Fitting a nanobody to a polar site on a CoA-binding protein

How do you hold on to a surface rich in charged and polar side chains? Water already serves such groups well, so a binder must replace what it displaces. That is the problem posed by this site on a CoA-binding protein from Candidatus Thermoplasmatota. Every structure here is computed, and every verdict on binding is a prediction drawn from a modelled interface, not a measurement.

The target sequence is: MALITQPQQVRRIAREAEVVAVVGMSLNRERSSYNIADRVRGLYRMYYVNPVYAGEEVRGETILSSLREVPEHIDIVDVFRNPRHVAPIMEEAVAVGGDVVWLQPGSESPEVIDAYRDKIDIIAHACLGVVVAGLS

The starting nanobody is: QVQLQESGGGLVQPGGSLRLSCAASGLTSSIVDWSWYRQAPGKERELVATTFAADGSTQYADSVKGRFTISRDNAKNTVSLQMNSLKPEDTAVYYCNLEILEKRRDGDYWGQGTQVTVSS

Predicted complex (target, then binder):
Amino acid sequence: MALITQPQQVRRIAREAEVVAVVGMSLNRERSSYNIADRVRGLYRMYYVNPVYAGEEVRGETILSSLREVPEHIDIVDVFRNPRHVAPIMEEAVAVGGDVVWLQPGSESPEVIDAYRDKIDIIAHACLGVVVAGLS
Amino acid sequence: QVQLQESGGGLVQPGGSLRLSCAASGLTSSIVDWSWYRQAPGKERELVATTFAADGSTQYADSVKGRFTISRDNAKNTVSLQMNSLKPEDTAVYYCNLEILEKRRDGDYWGQGTQVTVSS
């Protein structure tokens, strides 16, 4: 379990993943979660998690209330939340056995990273949408 | 575009008081949570206080309880932090944070920060 910083490892994780759960999925079209989810959805089997929007739909998929509702193994937990909300998300990701938590820009907290880097792999300071756009 | 501007920082002696303020421009929703964070040199950024739209409640970091009071003015789209009995350990850049909670208009905004220095 580690904070993953090497660009080649980050790219490999993005390339090899099959299942992505977007946490903090918003239906506000101006939010990064909406736009990044839209850019990558053709590459992955997508799940969308946000208690605020639970039961509503995005692109024909029901938004889930928690990671615990995802019916299969999660390769990437893609997080778009204010840092003060991230610790509970980390606990859920550990509990469900997600492979890596990807903290999108704006979701990072050194305190949260330090608390969880020994419990689950973490990517921070990178945008999944940007990384996948750079894959060949 | 919502923008936040902090004010009220400065230099103050130990035991003194300061009042920080943060104003939002471009804000059209009243369903918002306000927070203050701070970051001291060489330290991690920490949450200081939050005021919640849902029930009007507040939360404080243990290190500031009883000394700091967060308050909001929805008519002016501002949040304030009254800081009393200041200690050198309170020296930091203070940032205001605004979360819009209204569905379809949700957002997360940060100010540029204001310096508070507690020193004799």

Residues are numbered sequentially along each chain, without an antibody numbering scheme. Edits are always to the binder, and each trial is compared with the working design, the best so far.

We begin with N97E in CDR3, which leaves predicted affinity about the same. Glutamate keeps asparagine's hydrogen bond to target N82 and adds a salt bridge to target R84, while binder D108 pairs with target R31. The contacts don't explain why this brings no gain, and the edit is set aside.

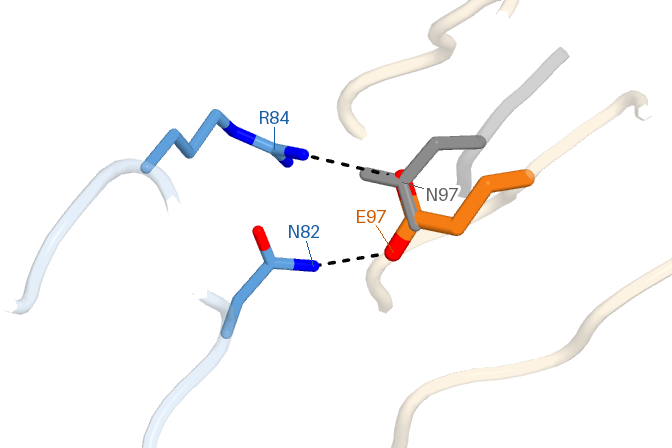
N97E with target N82 and R84; in the close-ups, old side chains are gray, new ones orange and target residues blue. The close-ups each come from a single predicted structure, whose polar contacts are dashed; some don't hold up in repeat predictions, and the text doesn't count them.

Next comes S35G in CDR1, and the predicted effect is positive. Serine and glycine both only graze target R84, but the neighbors change. Binder D33 gives up its salt bridge to that arginine, while binder T50 hydrogen-bonds to it and F52 packs against it. Binder E44 also meets target H125. Removing the side chain may give the arginine room to settle. S35G joins the working design.

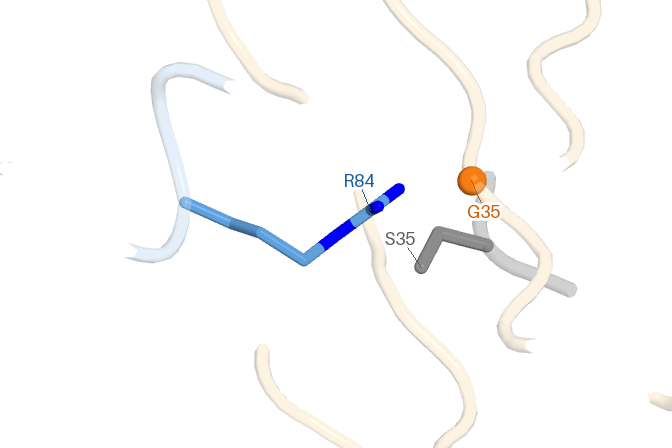
S35G with target R84.

With D33E, also in CDR1, the nanobody is less likely to bind, by the model. The longer acid restores a salt bridge to target R84, but binder T50 and F52 lose their new contacts with it. In this setting that seems a poor trade, so aspartate stays.

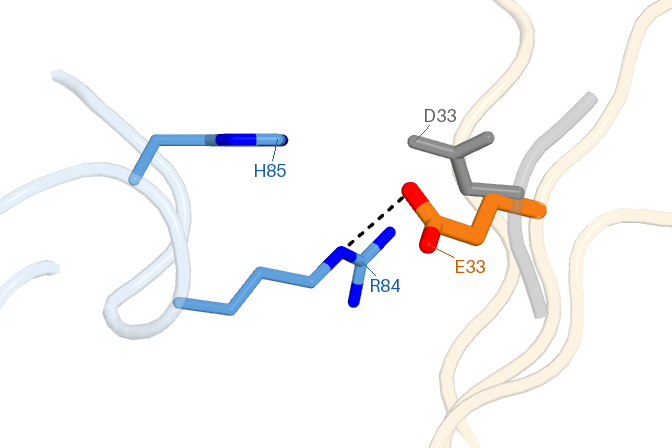
D33E with target R84 and H85.

T50V+D106P, spanning CDR2 and CDR3, sharply decreases predicted affinity, and no reliable pose emerges. Valine lacks the hydroxyl that threonine offers target R84. Proline has neither the acid nor the backbone NH of an aspartate that engages target S26, N28, R31 and Y53. Either edit could be responsible, and neither is kept.

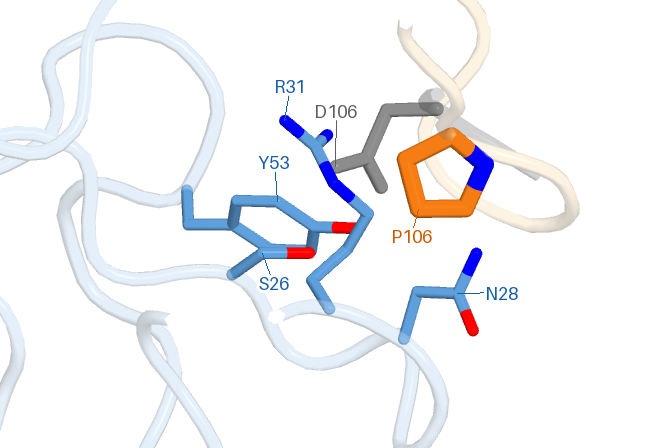
D106P laid onto the earlier design's pose, with target S26, N28, R31 and Y53.

T50Y+G107E is expected to hurt badly, again leaving the model unsure where the binder sits. A large ring replaces the threonine against target R84, and an acid replaces a CDR3 glycine that skims target R31. Crowding is plausible at either spot, but this trial cannot separate them. Both are dropped.

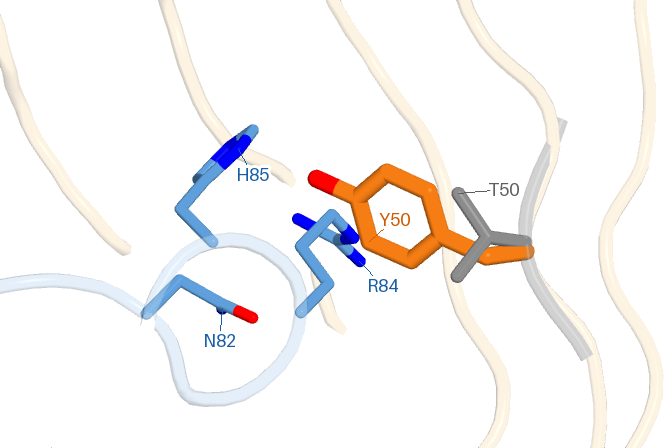
T50Y laid onto the earlier design's pose, with target N82, R84 and H85.

For K103P in CDR3, the predicted effect is neutral. Proline loses lysine's salt bridge to target E56 and its hydrogen bond to the backbone of target V52, yet still packs against V52 and Y53. Perhaps the packing matters more, especially as binder R104 also pairs with E56. Lysine remains.

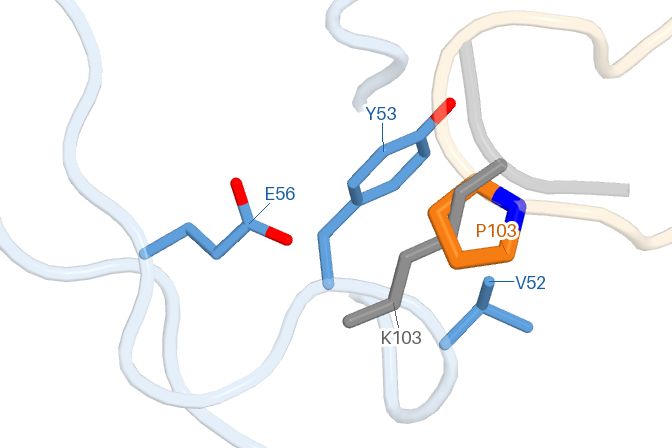
K103P with target V52, Y53 and E56.

E99L+L101V, both in CDR3, makes binding far less likely, by the model, and yields no trustworthy pose. Leucine cannot reproduce glutamate's salt bridge to target R84 or its hydrogen bond to target H85. Binder L101 has no lasting contact to lose, so I suspect the missing acid, though the edits are not tested apart. We keep neither.

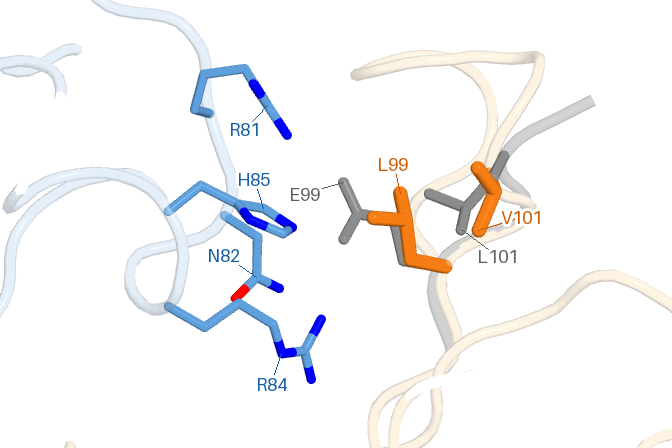
E99L+L101V laid onto the earlier design's pose, with target R81, N82, R84 and H85.

Now N97E returns, and predicted affinity increases greatly. In the working design, asparagine hydrogen-bonds to both target N82 and R84; glutamate keeps the first contact and turns the second into a salt bridge. Binder D33 packs against R84, and binder D106 and D108 gain contacts with target R31. Only S35G distinguishes this from the first trial, so glycine may let the arginine sit where the acid can serve it. N97E is carried forward.

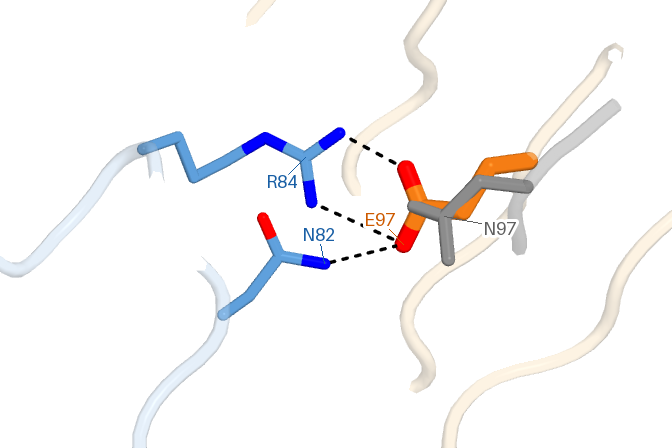
N97E with target N82 and R84.

I31N+D33E, in CDR1, is expected to help. Position 31 makes no stable target contact before or after. Glutamate 33 still packs against target R84 and now hydrogen-bonds to target H85, taking over from binder E99. The backbone of binder W34 bonds to R84, and binder F52 packs against H85. D33E was unfavorable earlier, so the difference could come from N97E, I31N or both. The pair enters the working design.

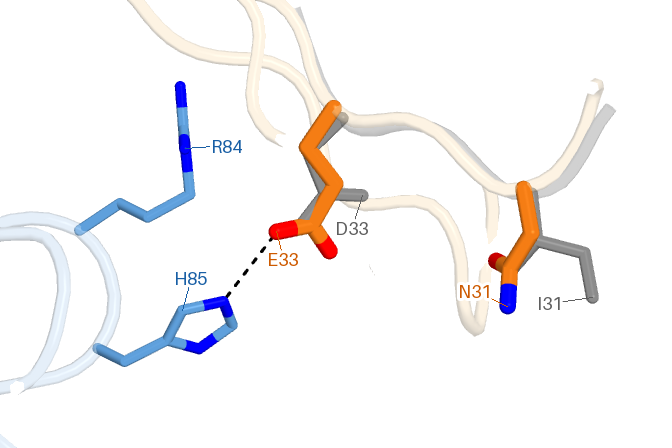
I31N+D33E with target R84 and H85.

Under E33D+R104G, predicted affinity decreases. The shorter acid hands target H85 back to binder E99, and the contacts just gained by binder W34 and F52 disappear. In CDR3, glycine keeps the backbone hydrogen bond to target Y53 but loses arginine's packing on target L27 and salt bridge to target E56. Either change may contribute, and both are discarded.

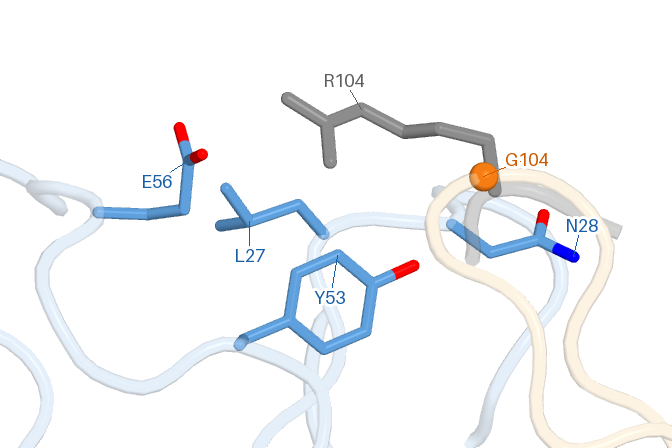
R104G with target L27, N28, Y53 and E56.

We try T50Y alone, and the predicted effect is strongly negative. Tyrosine still lies against target R84, but without threonine's hydrogen bond. Binder F52 loses its packing on R84, as does binder Y37 on target P83. The ring probably disturbs a close fit, and threonine stays.

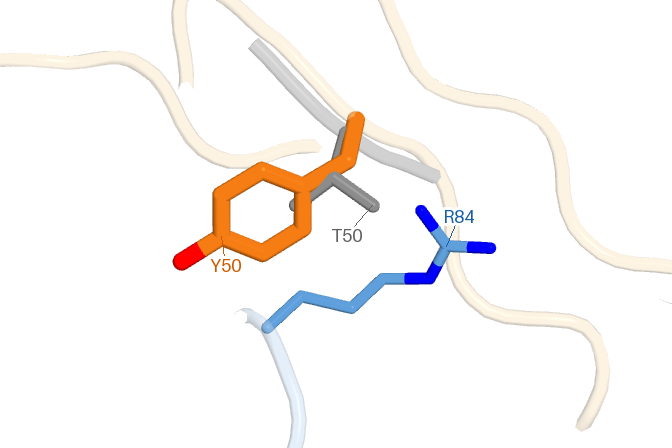
T50Y with target R84.

R105L, in CDR3, is expected neither to help nor to hurt. Arginine and leucine alike just brush target N28, which suggests that this side chain adds little to the interface. The working design is unchanged.

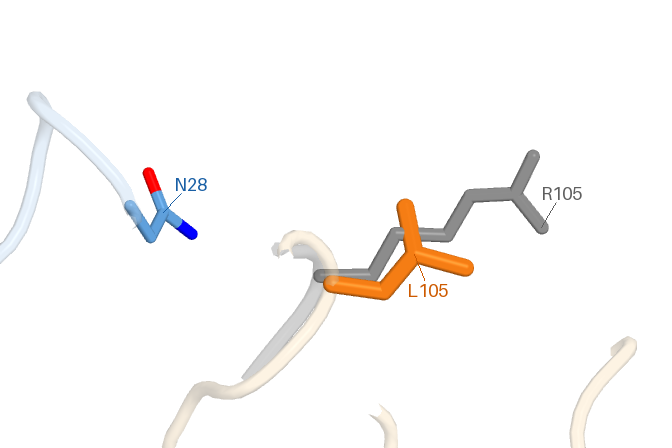
R105L with target N28.

D106M leaves the nanobody much less likely to bind, by the model. Aspartate hydrogen-bonds to target S26 and Y53, makes backbone bonds with N28 and R31, and forms a salt bridge with R31. Methionine exchanges all this for packing on target V52 and Y53, and binder R104 loses its hold on target L27 and Y53. Nonpolar contact apparently cannot replace that polar network, so aspartate is retained.

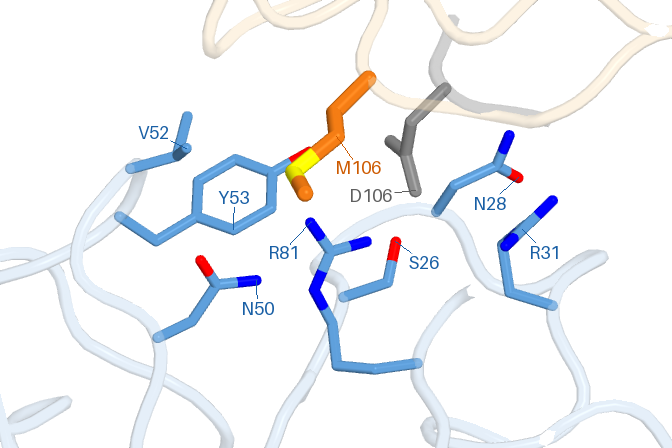
D106M with target S26, N28, R31, N50, V52, Y53 and R81.

With G35V, predicted affinity falls steeply. Valine packs directly against target R84, but binder E33 and W34 lose their contacts with it, and binder Y37 loses its hydrogen bond to target N82. Since glycine also outdoes serine, this position seems most useful as empty space. Glycine stays.

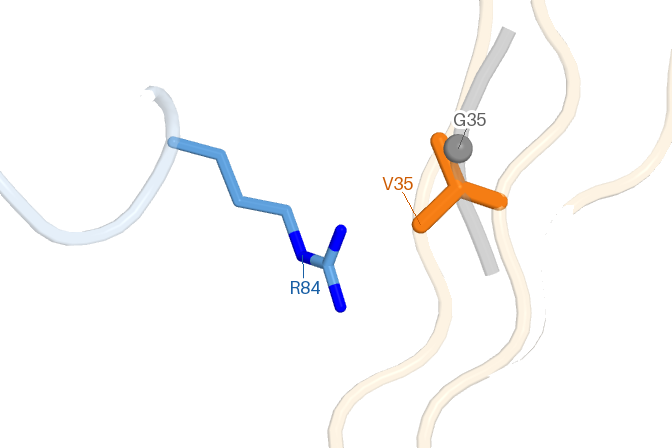
G35V with target R84.

E33V+T51N, in CDR1 and CDR2, is expected to hurt considerably. Valine packs against target R84 but cannot hydrogen-bond to target H85, and asparagine loses threonine's faint contact with R84. Binder W34 and F52 lose the same contacts as when aspartate replaced glutamate 33. That points toward position 33 without clearing T51N, and neither edit is kept.

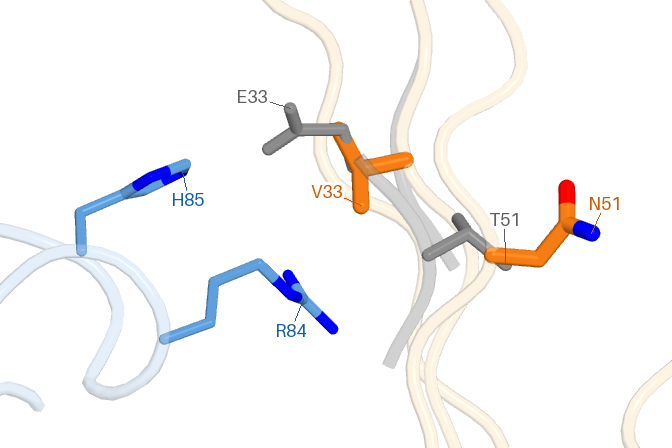
E33V+T51N with target R84 and H85.

The best design overall therefore carries I31N+D33E+S35G+N97E. By the model, it is far more likely to bind than the starting nanobody, and its interface is confidently predicted.

Its sequence is: QVQLQESGGGLVQPGGSLRLSCAASGLTSSNVEWGWYRQAPGKERELVATTFAADGSTQYADSVKGRFTISRDNAKNTVSLQMNSLKPEDTAVYYCELEILEKRRDGDYWGQGTQVTVSS

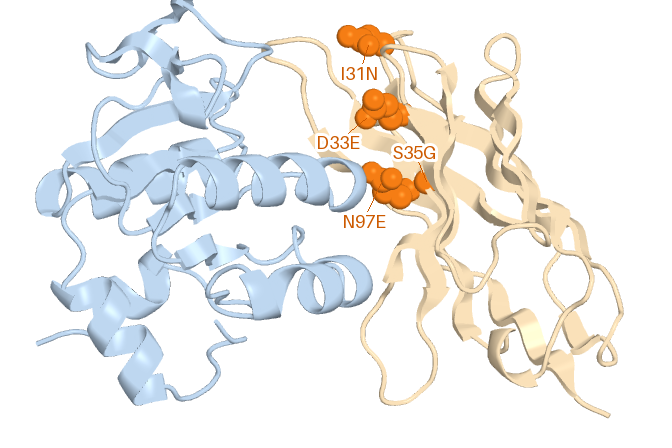
The final complex, with the target pale blue, the binder pale orange and side chains that differ from the start as orange spheres.

So what does this target want? The predictions favor a snug, acidic setting for target R84: glutamates at binder positions 97 and 99, a small hydroxyl-bearing threonine at 50, an aromatic ring at 52, and glycine at 35 to leave room. Target N82 takes hydrogen bonds from binder Y37, E97 and D108. Glutamate at 33 suits target H85, though it is favored only alongside N31 and E97.

At the other patch, the predictions favor aspartate at binder position 106, facing target S26, N28, R31 and Y53, with binder R104 reaching target L27 and E56. Positions 103 and 105 look more tolerant. They argue against bulk at 35 or 50 and against trading the central acids for nonpolar side chains. They also caution against judging a salt bridge alone, since its predicted worth here depends on the residues around it.